User: The target is glucosamine 6-phosphate N-acetyltransferase from Harpellales.

Target sequence: MRSGELLYDEELLRSELLSIVPPGYKIRPLSIHDYKKGLMECLESLTVIGNVTEQMFVERFLKMKSKGSYYVTVVVDEVKDKIVATGTLFNEFKFVRSCGTVGHIEDIAVHKDYQGKKLGAIIINNLKNIAIKIQCYKITLNCNNDNIRFYEKCGFSLKDNQMTLYLNGTQKL

Starting minibinder: DDFIERFLDVFGAYDEETLAAMTPEELDKALRFHITVQFPGSPLAADNLARLDAGEDEEDIVERIAEKKEEWMEEQRRQ

Model: Nothing here is measured in an assay; the structures and all effects on binding are model predictions.

User: Is E26Q, K29I and H34L a gain-of-affinity combination for the binder?

Model: Yes, predicted affinity improves, making this the incumbent, the design that further mutations build on. All three sit in helix 3. K29 lies against target L18, while I29 also reaches target I20, plausibly a better hydrophobic match. Q26 keeps the contact with I20, and L34 largely gives up target N125. Elsewhere, binder T18 picks up target P22, and binder F33 loses target L17 and L18. No one mutation can take the credit.

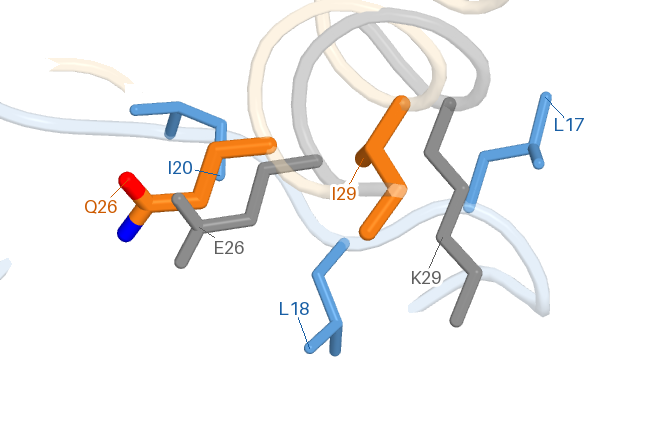
K29I and E26Q near target L17, L18 and I20, with old side chains gray, new ones orange and target residues blue. In every panel, a dashed line is a polar contact in that particular model; a bond that most other predictions lack is treated as absent in the text.

User: Does Y14D with F33T improve binding to the target?

Model: No, it makes predicted binding far worse. In the incumbent, loop residue Y14 hydrogen-bonds to the backbone of target I20 and rests against I20 and I122, while F33 in helix 3 covers target N125, N126 and N129. The variant has no reliable placement, probably because small polar side chains cannot cover the surface those rings do.

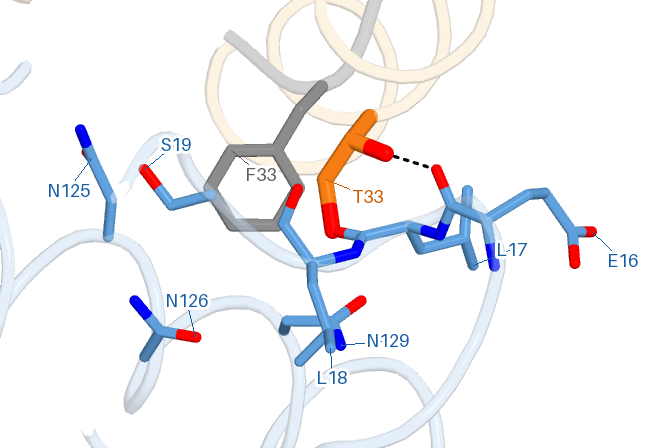
F33T among target L17, N125, N126 and N129.

User: Is the Q38D, I61V variant predicted to bind more strongly?

Model: Yes, it appears stronger in the model and becomes the incumbent. Q38 in helix 3 only grazes the target, whereas D38 forms a salt bridge with target K128. Binder Q26 also gains a hydrogen bond to the backbone of target S19, and F33 regains target L17, though binder D15 loses target K117. Position 61 in helix 5 has no lasting contact either way, so the charge pair is the likelier, though unproven, cause.

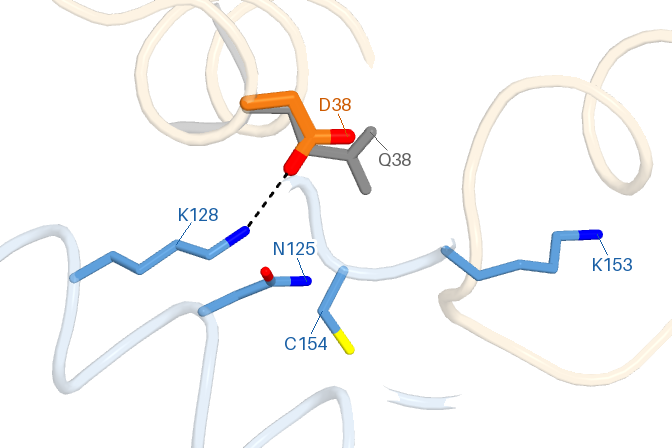
Q38D beside target N125, K128, K153 and C154.

User: How do A30V, F33Y and V37Q look for binding?

Model: Poor; predicted binding deteriorates sharply, with no dependable complex. In the incumbent's helix 3, A30 meets target I20, F33 spans target L17, I20 and the three asparagines, and V37 sits against target N125, K128 and N129. Each mutation adds bulk or polarity to a face that may have little room for either.

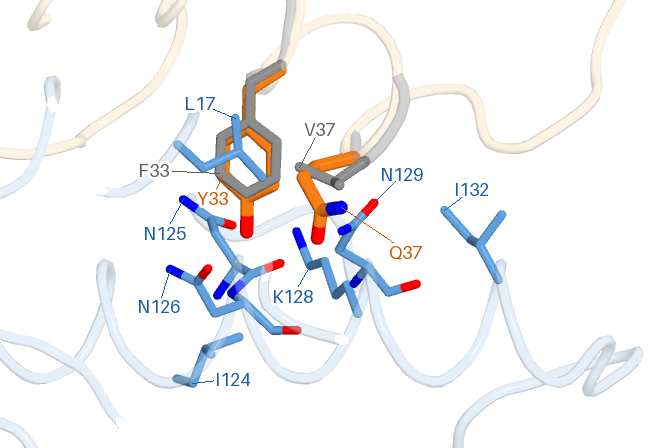
F33Y and V37Q overlaid on the incumbent's pose, near target L17, N125, K128 and N129.

User: Would D9N, A13P, M22A and I29D count as affinity-maturing?

Model: No, they greatly erode predicted affinity. D29 leaves target I20 and merely brushes E16 and L17, while binder F33 loses I20 and Y14 loses its hydrogen bond there. A charge seems ill suited to this hydrophobic spot. Loop position 22 stays marginal, and in helix 1 the backbone hydrogen bond at position 9 moves from target K153 to K118. New contacts, from loop residue P13 to target A121 and I122 and from T18 to target I20, do not compensate.

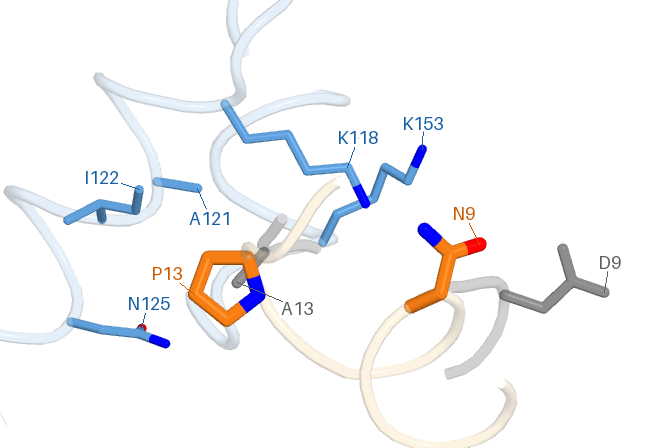
A13P and D9N with target K118, A121, I122 and K153.

User: Up, down, or flat: binding after Q26N, F33Y and R77S?

Model: Far down in the prediction, with no settled binding mode. The shorter N26 may miss the target S19 backbone, and Y33 adds a hydroxyl to a well-surrounded ring. R77 in helix 5 has only glancing contacts to lose. F33Y now appears in two heavy losses, though never alone.

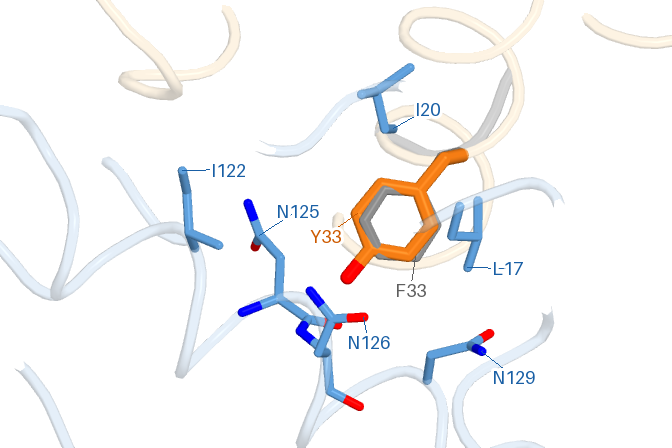
F33Y overlaid on the incumbent's pose, among target L17, I20, N125, N126 and N129.

User: Is T36V with V37Q a gain-of-affinity pair?

Model: No, it severely reduces predicted affinity, and the binder's position becomes uncertain. T36 in helix 3 only skims target I132, whereas V37 fits against target N125, K128 and N129. V37Q is thus the stronger suspect: polar target residues can still offer a surface that suits a compact nonpolar side chain.

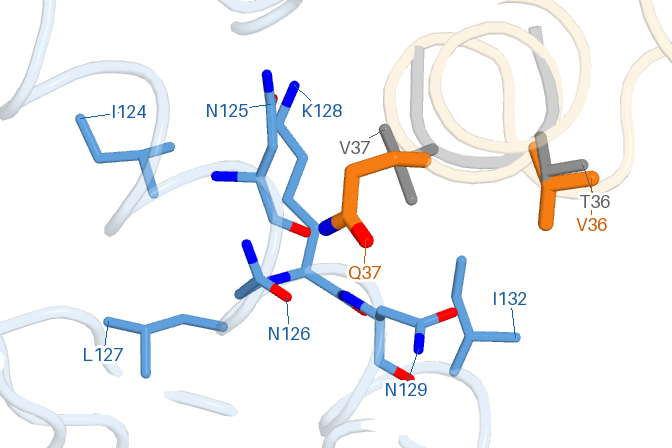
V37Q and T36V overlaid on the incumbent's pose, beside target N125, K128, N129 and I132.

User: Do D9E, K69F and Q79E improve binding?

Model: No, they make modelled binding much worse, leaving no trustworthy complex. In the incumbent, D9 and the terminal Q79 have backbone hydrogen bonds with target K153 and K159 respectively, and K69 in helix 5 just reaches K153. Backbone bonds need not depend on the side chain, so these contacts do not readily explain the loss.

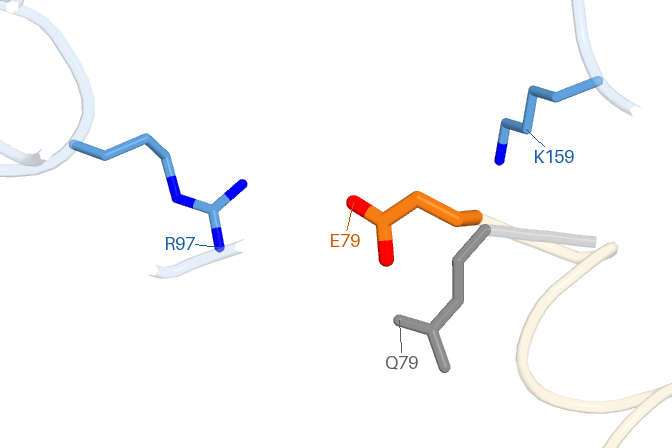
Q79E overlaid on the incumbent's pose, near target R97 and K159.

User: Is the L8V, A13S, A30K, F33W variant predicted to bind more strongly?

Model: No, it is predicted to bind far more weakly and cannot be placed with confidence. Beforehand, L8 in helix 1 has a backbone hydrogen bond with target K153, A13 makes only light contact, and A30 and F33 both press on target I20. Lysine and tryptophan may overcrowd that shared site.

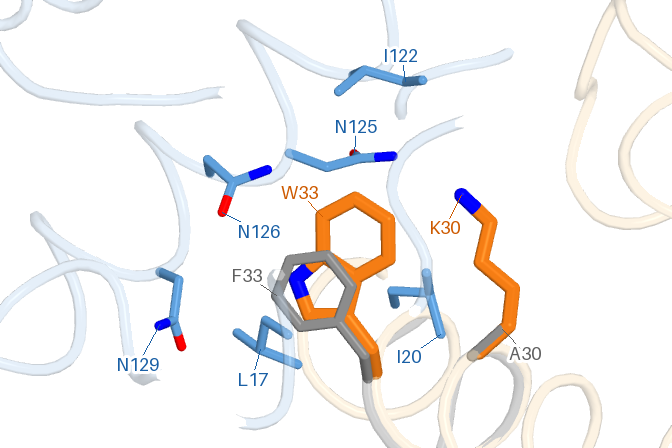
F33W and A30K overlaid on the incumbent's pose, around target L17, I20 and N125.

User: How do E5A, M22F and Q79R look for binding?

Model: Promising: predicted binding improves, and all three carry forward. M22 hardly reaches target I20, but F22 settles against it, plausibly extending the hydrophobic cover. Binder D15 and E17 also gain salt bridges with target K117. Position 5 in helix 1 stays off the interface, and R79 loses the backbone bond to target K159. Their separate contributions are unresolved.

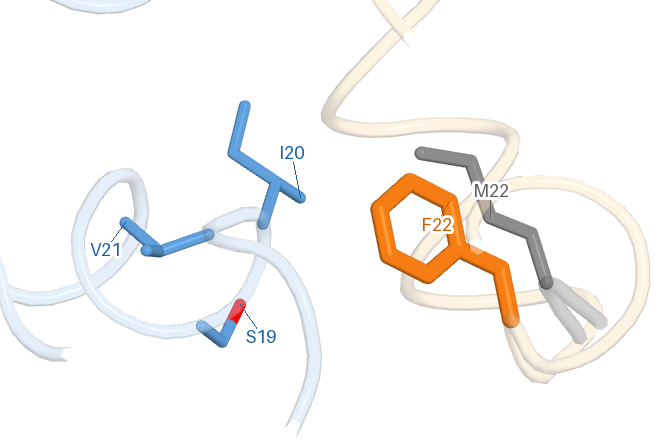
M22F beside target S19, I20 and V21.

User: Would L8M, P24E, N48Q and K68G be considered affinity-maturing?

Model: Yes, they mature predicted affinity, giving a new incumbent. These positions lie in helices 1, 3, 4 and 5 respectively, and in this comparison none touches the target consistently, before or after. The contacts do not explain the gain.

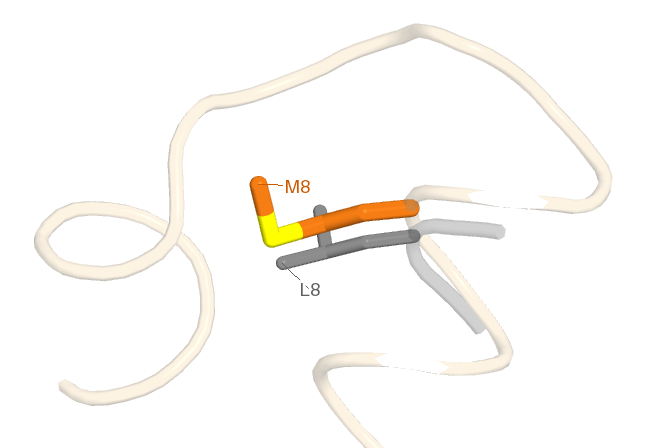
L8M, with no target residue close enough to draw.

User: Up, down, or flat: binding after T23S and A46R?

Model: About flat in the prediction, so the incumbent stays. Loop position 23 and position 46 in helix 4 have no persistent target contact in either form, which fits the result.

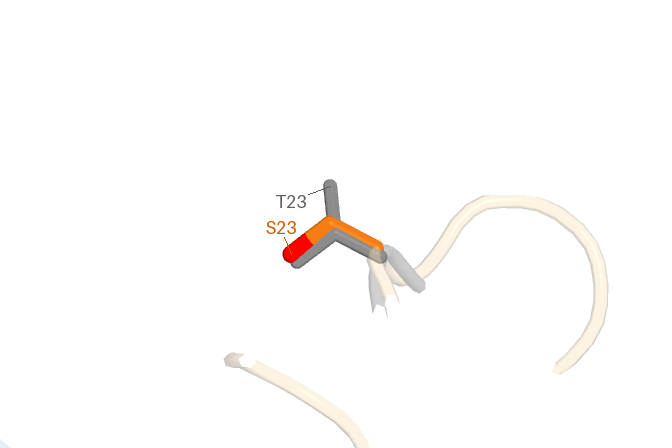
T23S, with no target residue within drawing range.

User: Is A13S with F22P a gain-of-affinity pair?

Model: No, predicted affinity drops steeply, and no convincing complex emerges. A13 only brushes target A121 and N125, while F22 leans on target I20. Proline removes that ring and may distort the loop, but A13S, present in an earlier loss too, cannot be cleared.

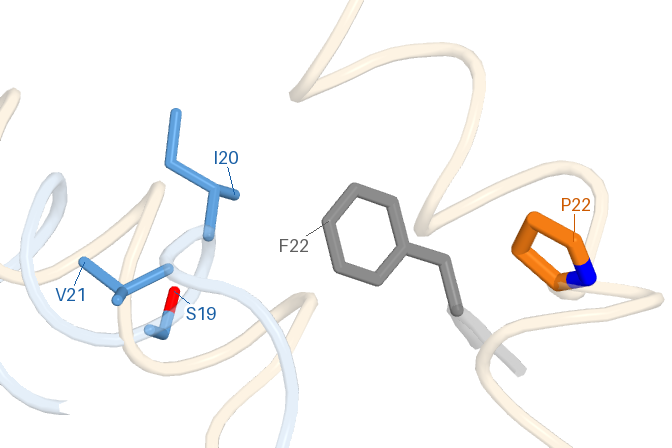
F22P overlaid on the incumbent's pose, beside target S19, I20 and V21.

User: Do F11Y, D15P and M73Q improve binding?

Model: No, they make predicted binding worse. M73 in helix 5 lies on target G155, whereas Q73 only skims target E152 and S157. Glycine leaves backbone exposed, which a flexible nonpolar side chain may cover better. Y11 in helix 1 loses a faint contact with target K153. In the loop, P15 sits closer to target K117 and K118 than D15 does, and binder G12 gains a backbone hydrogen bond to K118, but these additions are not enough.

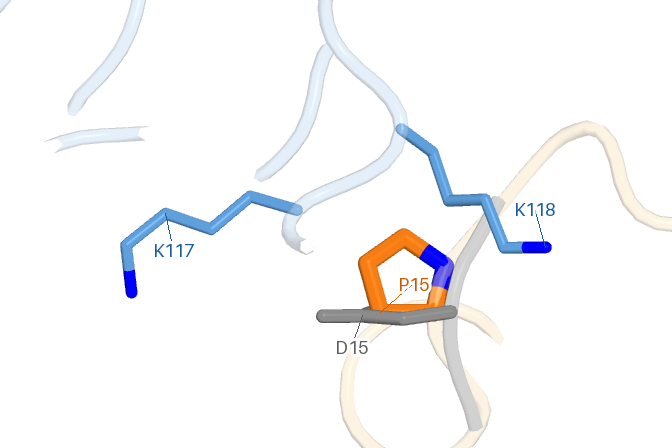
D15P next to target K117 and K118.

User: Is the A46R, E58L, R64Q variant predicted to bind more strongly?

Model: No, it appears comparable in the model and is not kept. These sites in helices 4 and 5 make no stable target contact before or after, and seem to tolerate this set of charge changes.

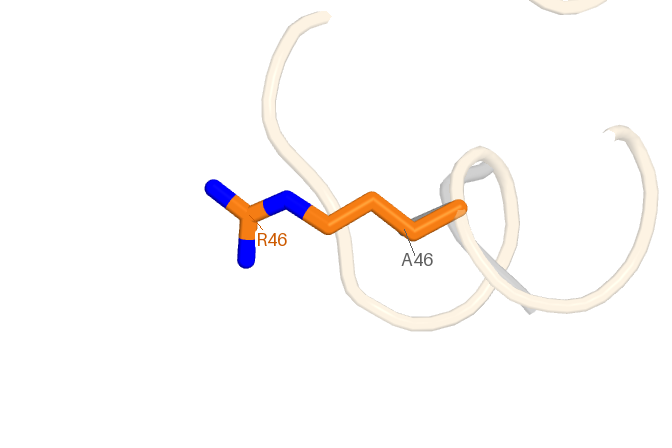
A46R, with no target residue near enough to show.

User: How do D15P, I29S and R77P look for binding?

Model: Poor; computed binding deteriorates drastically, and the docking becomes unreliable. The incumbent's D15 makes only slight contact, but I29 rests on target I20 and R77 now has a backbone hydrogen bond with target K159. Serine removes hydrophobic surface, and proline could disrupt the end of helix 5; either might contribute.

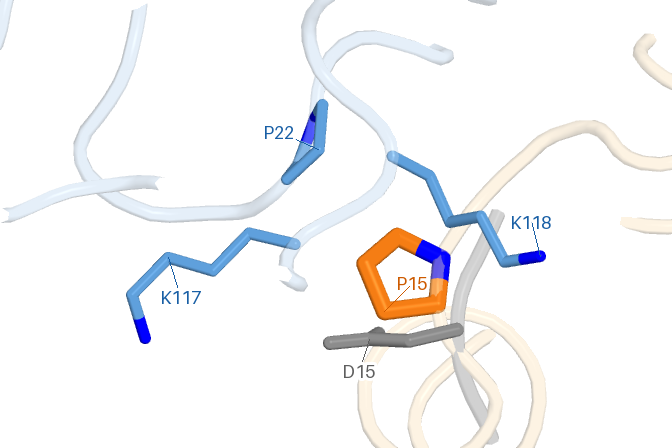
D15P overlaid on the incumbent's pose, near target P22, K117 and K118.

User: Would A13V, Y14A and D38E be affinity-maturing?

Model: No, they badly erode predicted affinity, leaving the binding mode unresolved. Y14A removes the side chain that engages target I20 and I122. E38 keeps the charge, but its extra length may misalign the salt bridge with target K128, and V13 adds bulk near target A121 and N125. The effects cannot be separated.

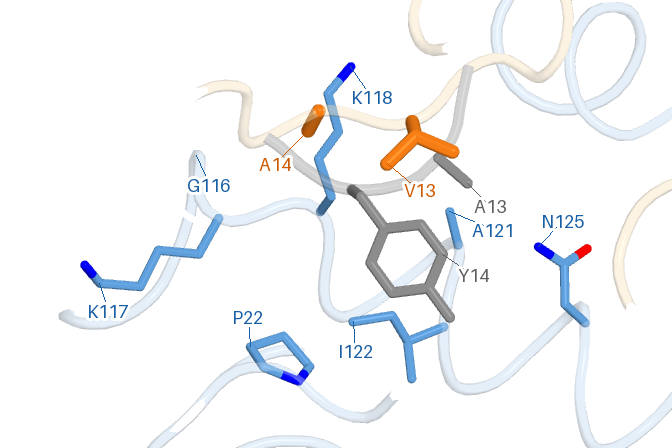
Y14A and A13V overlaid on the incumbent's pose, near target P22, A121, I122 and N125.

User: Which design is best overall?

Model: The incumbent, which is predicted to bind far better than the start, with a confidently modelled interface. It carries E5A, L8M, M22F, P24E, E26Q, K29I, H34L, Q38D, N48Q, I61V, K68G and Q79R.

Final sequence: DDFIARFMDVFGAYDEETLAAFTEEQLDIALRFLITVDFPGSPLAADQLARLDAGEDEEDVVERIAEGKEEWMEEQRRR

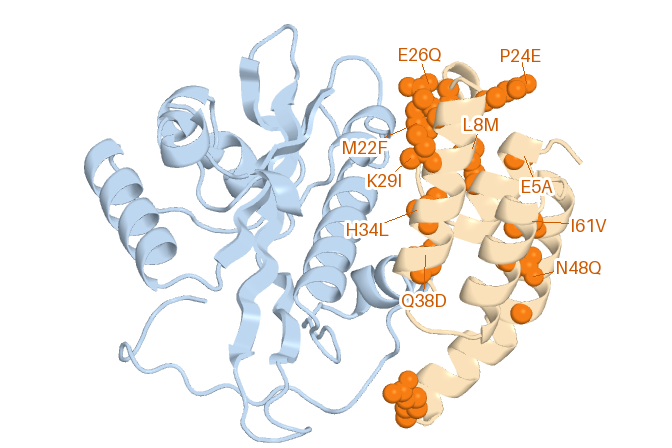
The final complex, with the target pale blue, the binder pale orange and side chains that differ from the start as orange spheres.

User: What does this target want from a binder?

Model: The predictions favor a hydrophobic enclosure around target I20, built from binder Y14, F22, I29, a small A30 and F33, with Y14 and Q26 hydrogen-bonding to the target backbone. Along the target helix bearing N125 to I132, they favor phenylalanine at binder position 33, compact valine at 37 and aspartate at 38 facing target K128, with binder P40 on I132. At the edge, binder M73 covers target G155, and Q76 and R77 make backbone hydrogen bonds with target K159.

They disfavor variants that remove the rings at 14 or 22, replace F33 even with another aromatic, enlarge A30, put polar residues at 29, 37 or 73, or place proline at 77. Because every trial combines mutations, these preferences at single positions remain inferences.